Biochemist: The target is a START-like domain-containing protein from Flavobacteriales, possibly just one domain of it: MIVMVKFELEYPVKSSVKVLYDSLIDSSKLTEWFCDEITLYDNGKKMEFFWEGSGQLASIVGKKDKQFIRFQWDDDEDDTYFEMRIQIDEITNDVALLITDFAEEDEVEESKMLWDNQIRDLFITLGA

The starting design is a 78-residue minibinder: MSRLEAVKERGTAADWLWLMLESTDEEFEEFFRRVPEKAEKLEKIREYHRKAKEALEKGASPQAWALPIRKARRLYRQ

A model of the two together, with the target as the first chain:
């Protein structure tokens, strides 16, 4: 039996909501920061993300325009996912990117470091 | 404790990094000879092993090899 730990990361972002969200959902934008190449299946409901030719298939299991997109790896248990969500501070209108992911307890810190690296690349593509 | 014993007895993320990235092919296969009850999962785990090693050899970013390792470990432990 595997016990997965849910964790969240928050990244302040200097970007409009529209530009940020496009970078999270558009396969051509995702290849600028998240991975090297994407193949779409099932009318875009599935994305196979490639890193150096190594593919990992995911399904889009939820999304809402300018709010979030949620993925589930095809090989993972149904109750885990990773999610990219846009949060706007009600008072300051500051934009933040919230990442939700799951990992085994002793994988959480490495997983956070991997997200830090990918989000740094995202900020580079956004000019942030 | 030997590295193979560590993977079997502890099975931590670091132990799986060693098994998937640093062990020889002989060591990898020996590990699974010691756990024949996992034989039905071995073909898929070999696929993840190949993906992880190829990504590392190409100098790919950690994302490319870390994900197959995580999937292999998760599959083994199911």
């Amino acid at each position: 039996m595997i016990v997965m730990v849910k964790f969240e990361l928050e990244y302040p972002v200097k970007s409009s909501v529209k530009v940020l969200y496009d970078s999270l959902i558009d396969s051509s934008k995702l290849t600028e920061w998240f991975c090297d190449e994407i193949t779409l299946y099932d009318n875009g409901k599935k994305m196979e993300f490639f890193w150096e030719g190594s593919g990992q298939l995911a399904s889009i299991v939820g999304k809402k325009d300018k709010q979030f997109i949620r993925f589930q790896w095809d090989d993972d248990e149904d109750d885990t996912y990773f999610e990219m969500r846009i949060q706007i501070d009600e008072i300051t209108n500051d934009v933040a990117l919230l990442i939700t992911d799951f990992a085994e307890e002793d994988e959480v810190e490495e997983s956070k470091m991997l997200w830090d690296n990918q989000i740094r690349d995202l900020f580079i593509t956004l000019g942030a | 404790m030997s590295r193979l014993e560590a993977v079997k007895e502890r099975g931590t993320a670091a132990d799986w990094l060693w098994l998937m990235l640093e062990s020889t092919d002989e060591e990898f296969e020996e590990f699974f000879r010691r756990v024949p009850e996992k034989a039905e999962k071995l073909e898929k785990i070999r696929e993840y092993h190949r993906k992880a090693k190829e990504a590392l050899e190409k100098g790919a970013s950690p994302q490319a090899w870390a994900l197959p390792i995580r999937k292999a470990r998760r599959l083994y432990r199911q």

How does it sit on the target?

Structural biologist: Every structure and effect on binding here comes from computation, not measurement. The binder's fifth helix makes most of the contacts. Its Gln63, Ala64 and Leu67 gather around target Trp51, while its Arg70, Arg73, Arg74 and Arg77 face largely acidic surface, including target Glu104, Asp106 and Glu107. Each variant is made from, and compared with, the best design so far, the parent sequence.

Biochemist: What does Ser61Gly/Ala66Phe/Lys71Arg/Gln78Arg do to the binder?

Structural biologist: Lys71, in helix 5, rests against target Gln56 and Trp73 and pairs with Asp76; the other three only graze the target. Predicted binding is unchanged. Arg71 keeps the salt bridge, Phe66 lies against target Glu107, Glu110 and Leu114, and Arg78 pairs with target Glu77. These added contacts bring no net gain, so the parent sequence stays.

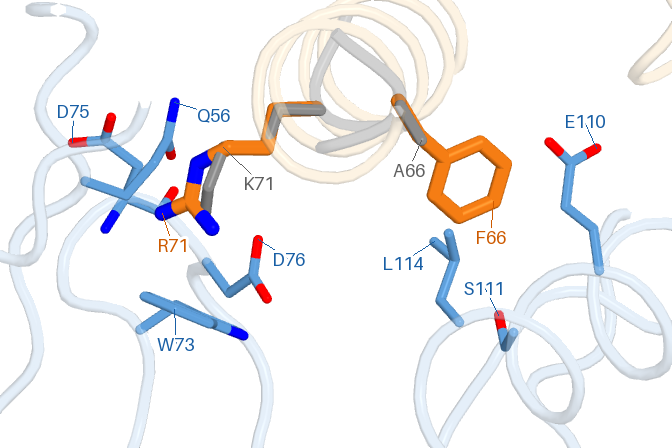
Lys71Arg and Ala66Phe near target Trp73, Asp76, Glu110 and Leu114, with old side chains gray, new ones orange and target residues blue. Only one of the repeated predictions is pictured each time, with dashes for its possible hydrogen bonds; the text counts only contacts that most of the models share.

Biochemist: What about Tyr48Phe, in helix 4?

Structural biologist: Tyr48 hydrogen-bonds to target Asp75. Removing its hydroxyl is predicted to be tolerated, though the mutation is not kept. The ring still meets Asp75, suggesting that the bond contributes little.

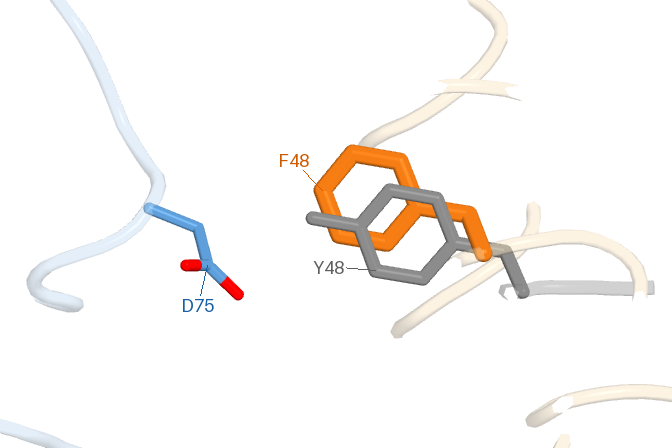
Tyr48Phe beside target Asp75.

Biochemist: And Lys71Tyr?

Structural biologist: This replaces the lysine touching target Gln56, Trp73 and Asp76. The predicted effect is strongly negative. Tyrosine still contacts Gln56 and Trp73, but the salt bridge disappears, as do hydrogen bonds from binder Lys51 and Lys58 to the target backbone. The rigid ring may shift neighboring contacts, so charge need not be the whole explanation.

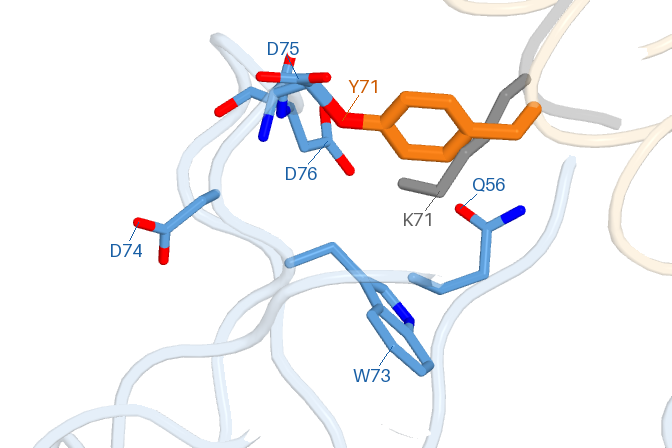
Lys71Tyr with target Gln56, Trp73 and Asp76.

Biochemist: How does Ser61Gly/Trp65Tyr/Ile69Val/Leu75Ala fare?

Structural biologist: Loop residue Ser61 brushes target Trp51. In helix 5, Trp65 grazes target Glu110, while Ile69 and Leu75 have no lasting target contact. Predicted binding is improved, and this becomes the parent sequence. None of the new residues steadily touches the target, but binder Gln63 gains a hydrogen bond to the backbone of target Leu114, and binder Ala64 meets target Glu52. The effect may be indirect, and no single mutation can be credited.

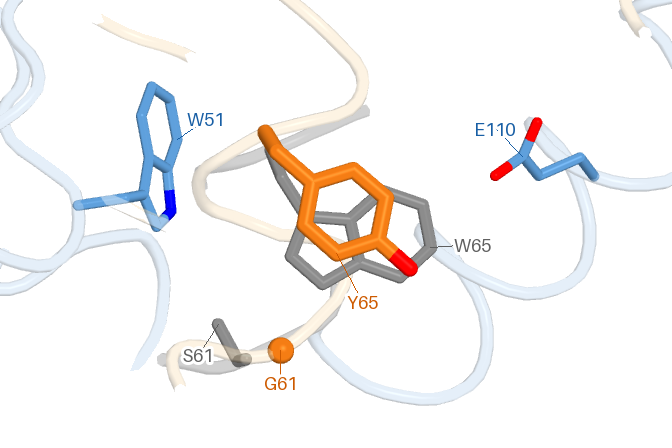
Ser61Gly and Trp65Tyr with target Trp51 and Glu110.

Biochemist: What happens with Lys51Arg?

Structural biologist: Lys51, in helix 4, hydrogen-bonds to the backbone of target Gly55. Predicted binding is unchanged, so lysine stays. Arginine makes the same bond, which probably explains the tie. Binder Gln63 loses its new hydrogen bond and its contact with target Gln118 without evident cost.

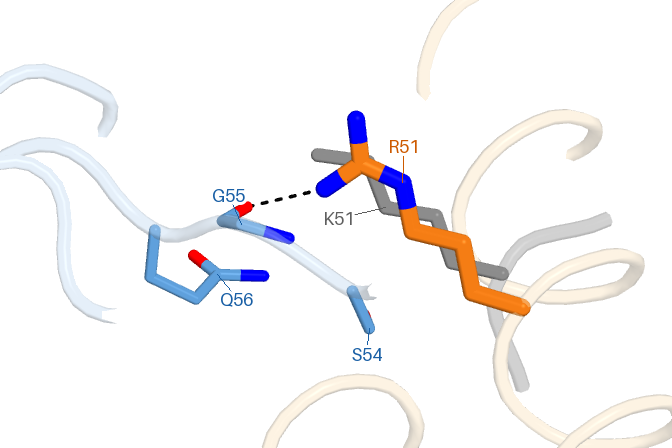
Lys51Arg near target Ser54, Gly55 and Gln56.

Biochemist: And Arg70Glu, in helix 5?

Structural biologist: In the parent sequence, Arg70 forms a salt bridge with target Glu107 and a hydrogen bond to the backbone of target Phe102. The mutation is predicted to be severely damaging. Glutamate makes neither bond and puts its negative charge beside Glu107, probably turning attraction into repulsion.

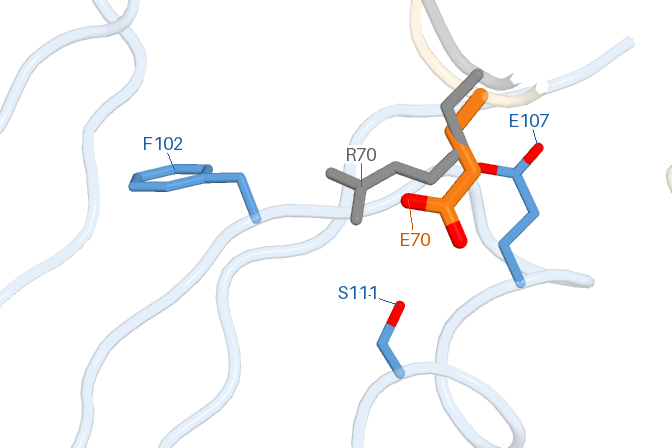
Arg70Glu with target Phe102, Glu107 and Ser111.

Biochemist: What does Gln78Ala do at the binder's C-terminus?

Structural biologist: Gln78 only skims target Glu77. The predicted effect is neutral, and glutamine stays. Alanine lightly touches target Ile2 and Glu77, so there seems to be little to lose by shortening this side chain.

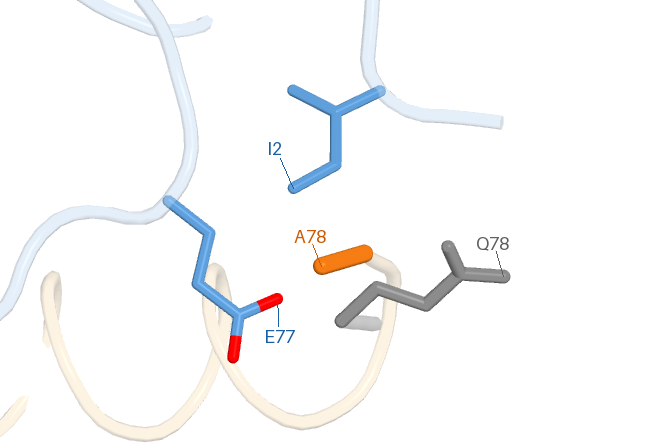
Gln78Ala near target Ile2 and Glu77.

Biochemist: How about Leu67Ile?

Structural biologist: Leu67, in helix 5, nestles against target Gln56 and Trp73. Predicted binding is reduced. Isoleucine contacts target Trp51 and Gln56 but not Trp73, and binder Gln63 loses its bond to the target backbone. Since that bond can go without penalty, the likelier cause is shape: isoleucine branches nearer the backbone and may fit less well.

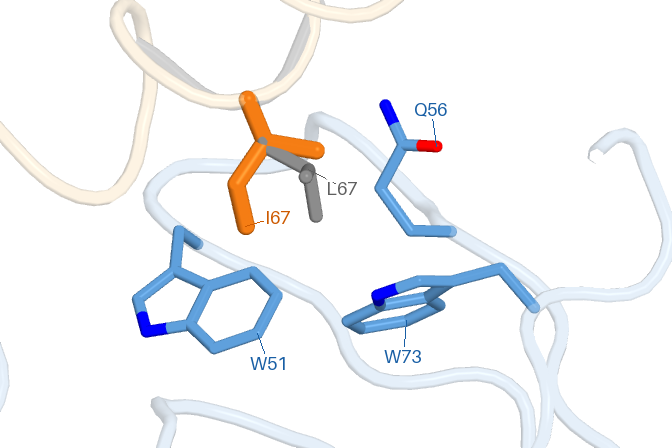
Leu67Ile among target Trp51, Gln56 and Trp73.

Biochemist: And Gln78Glu?

Structural biologist: Again the glutamine starts with only a light touch on target Glu77. This mutation is predicted to be tolerated, but is not carried forward. Glutamate hydrogen-bonds to the Glu77 backbone while sitting near the negative charges of target Glu77 and Asp78. These effects may cancel, or the chain end may simply matter little.

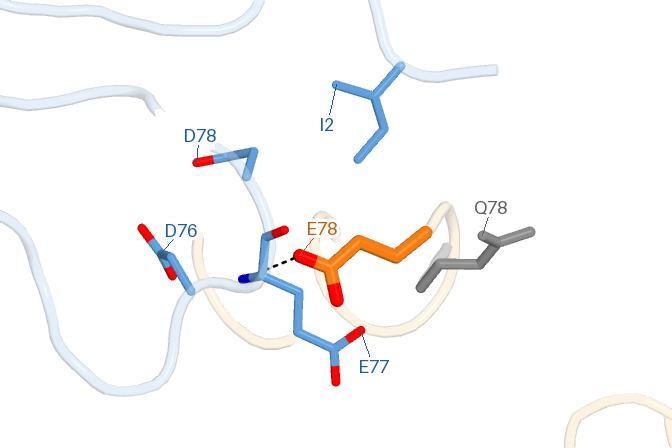
Gln78Glu with target Ile2, Asp76, Glu77 and Asp78.

Biochemist: What comes of Lys44Glu, in helix 4?

Structural biologist: Lys44 makes glancing contact with target Asp75 and Glu77. The predicted effect is positive, giving a new parent sequence. Glu44 has no steady target partner, but the interface rearranges. Binder Lys58 pairs with target Glu52, binder Leu67 trades target Trp73 for Trp51, and binder Arg70 bonds to the backbone of target Glu107. The binder's Tyr48 and Lys51 lose their hydrogen bonds to the target. The new negative charge may nudge helix 4 away from the nearby acidic loop and so reseat the binder.

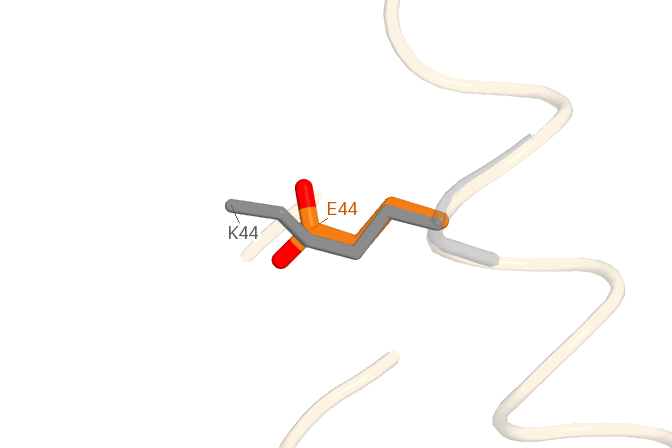
Lys44Glu, with the old binder laid onto the new pose and no target residue near enough to draw.

Biochemist: What about Ala60Glu/Lys71Leu?

Structural biologist: Loop residue Ala60 sits against target Glu52, and Lys71 now hydrogen-bonds to the backbone of target Gly55. Predicted binding is sharply reduced. Glu60 brings a like charge up to Glu52, while Leu71 cannot make the hydrogen bond and only brushes target Gln56. Binder Ala64 also loses target Trp51, and binder Arg74 its salt bridge to target Glu104. Repulsion is a plausible cause, but either mutation could be responsible.

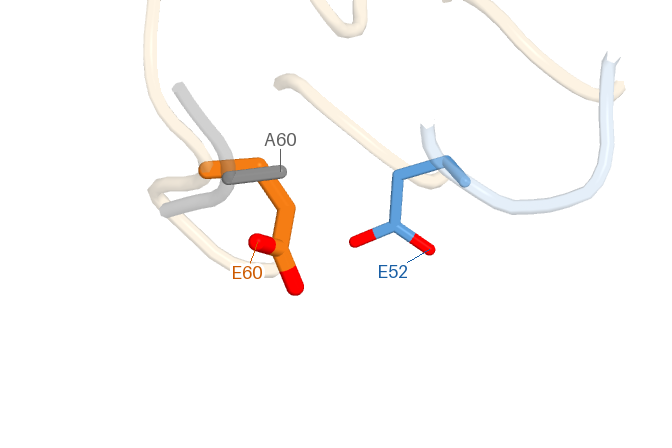
Ala60Glu beside target Glu52.

Biochemist: And Lys51Tyr?

Structural biologist: Lys51 now just grazes target Gly53 and Ser54. The predicted effect is strongly negative. Tyrosine rests on Ser54, and binder Lys71 gains a salt bridge to target Asp75. These contacts do not explain the loss.

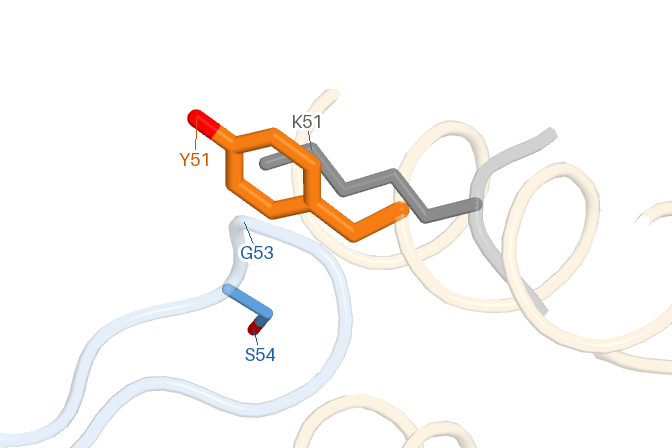
Lys51Tyr near target Gly53 and Ser54.

Biochemist: How does Arg73Phe turn out?

Structural biologist: Arg73, in helix 5, forms salt bridges with target Glu104, Asp106 and Glu107. Phenylalanine is predicted to be highly damaging. The variant cannot be placed reliably on the target, so its contacts are unknown. Presumably an uncharged ring cannot replace the arginine that ties those acids together.

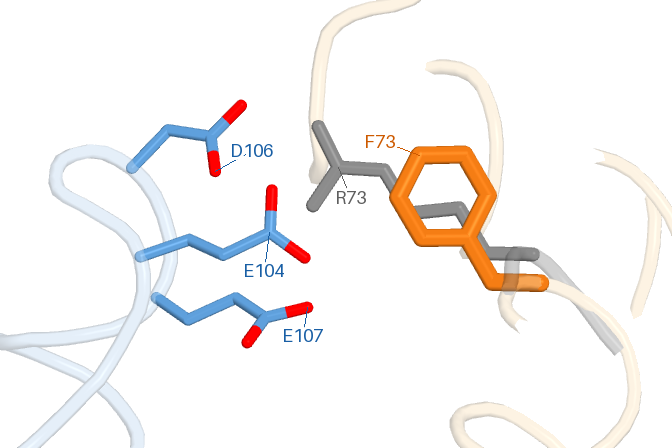
Arg73Phe laid onto the earlier design's pose, with target Glu104, Asp106 and Glu107.

Biochemist: What of Leu17Lys/Lys51Gln/Gln63Asn/Ala64Gln?

Structural biologist: Leu17, in helix 2, skims target Glu110, and Lys51 skims target Gly53 and Ser54. Gln63 fits against target Trp51, Leu114 and Gln118, and Ala64 against target Trp51 and Glu52. Predicted binding is greatly reduced, and no dependable placement emerges. Shortening residue 63 and enlarging residue 64 could spoil the fit around Trp51, but the four effects cannot be separated.

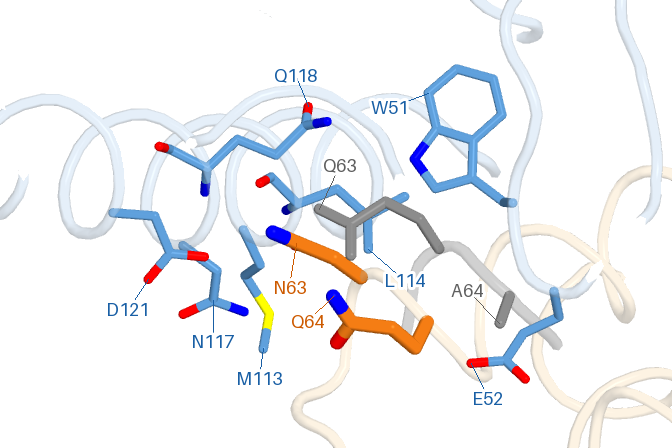
Gln63Asn and Ala64Gln with target Trp51, Glu52, Leu114 and Gln118.

Biochemist: And Gly61Ser/Lys71Gln?

Structural biologist: Gly61 has no lasting target contact, while Lys71 bonds to the backbone of target Gly55. Predicted binding is improved, and both mutations enter the parent sequence. The restored Ser61 brushes target Trp51, Gln71 only grazes Gly55, and binder Pro62 loses contact with target Leu114. None of this explains the gain or assigns it to one mutation, though position 71 apparently needs no positive charge in this pose.

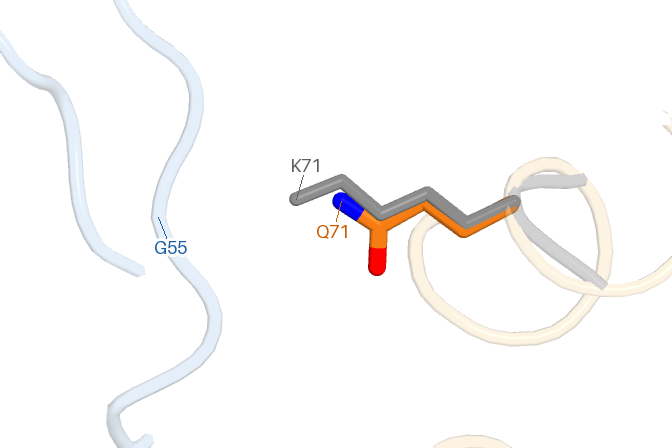
Lys71Gln near target Gly55.

Biochemist: What does Ala13Val/Gln63Leu/Gln71Ser/Arg73Asn do?

Structural biologist: Ala13, in helix 2, touches target Asp106 and bonds to it through its own backbone. Gln63 contacts target Trp51, Leu114 and Gln118, with a hydrogen bond to the Leu114 backbone. Gln71 grazes target Gly55, and Arg73 bridges the target's acidic cluster. The predicted effect is strongly negative, with no trustworthy pose to inspect. Losing the charge at 73 or the amide at 63 could be responsible, but neither is isolated here.

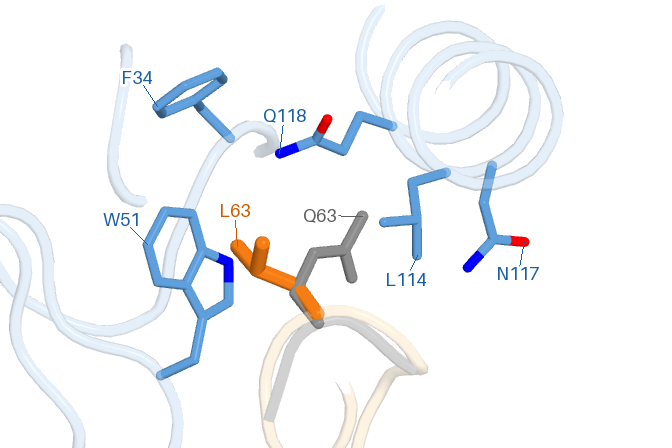
Gln63Leu laid onto the earlier design's pose, with target Trp51, Leu114 and Gln118.

Biochemist: And Arg73His?

Structural biologist: Arg73 still pairs with target Glu104, Asp106 and Glu107. Predicted binding is greatly reduced, and the binder's position is again uncertain. Histidine is shorter and mostly uncharged at neutral pH, so, like phenylalanine, it probably cannot engage the whole cluster.

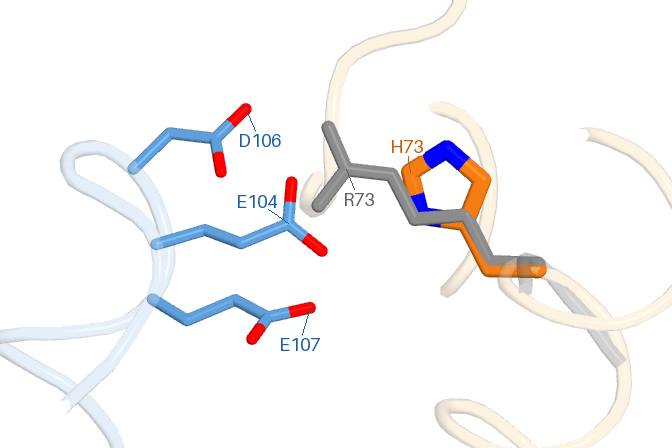
Arg73His laid onto the earlier design's pose, with target Glu104, Asp106 and Glu107.

Biochemist: Which design comes out best overall?

Structural biologist: The one carrying Lys44Glu/Trp65Tyr/Ile69Val/Lys71Gln/Leu75Ala, with position 61 back to serine. Its predicted binding is greatly improved over the start, and its interface is modelled with confidence. Its sequence is: MSRLEAVKERGTAADWLWLMLESTDEEFEEFFRRVPEKAEKLEEIREYHRKAKEALEKGASPQAYALPVRQARRAYRQ

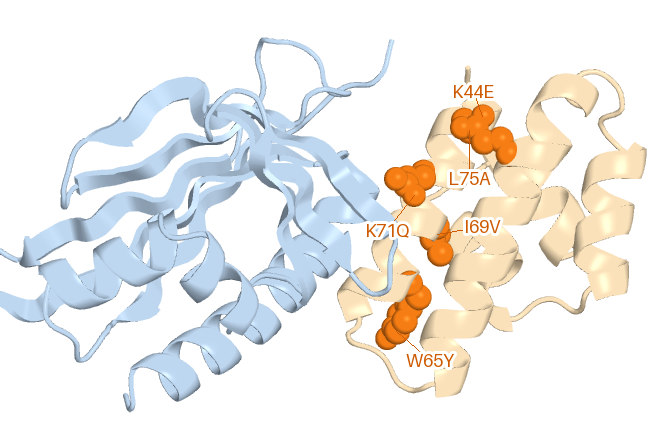
The whole final complex, with the target pale blue, the binder pale orange and side chains that differ from the start as orange spheres.

Biochemist: So what does this target want from a binder?

Structural biologist: The predictions favor a helix that presents long, positive side chains to target Glu104, Asp106, Glu107 and Glu110. Single mutations support binder Arg70 and Arg73; Arg74 and Arg77 join that network but are never varied. Around target Trp51, the favored binder residues are leucine at 67 and, less certainly, glutamine at 63 and a small alanine at 64. At the edges, binder Lys58 and Ala60 meet target Glu52, and binder Ala13 meets target Asp106.

Positive charge is not favored everywhere on the binder: glutamate beats lysine at 44, glutamine serves at 71 in the final pose, and position 78 seems indifferent. The predictions argue against glutamate at 70 and possibly 60, phenylalanine or histidine at 73, isoleucine at 67, and tyrosine at 51 or 71.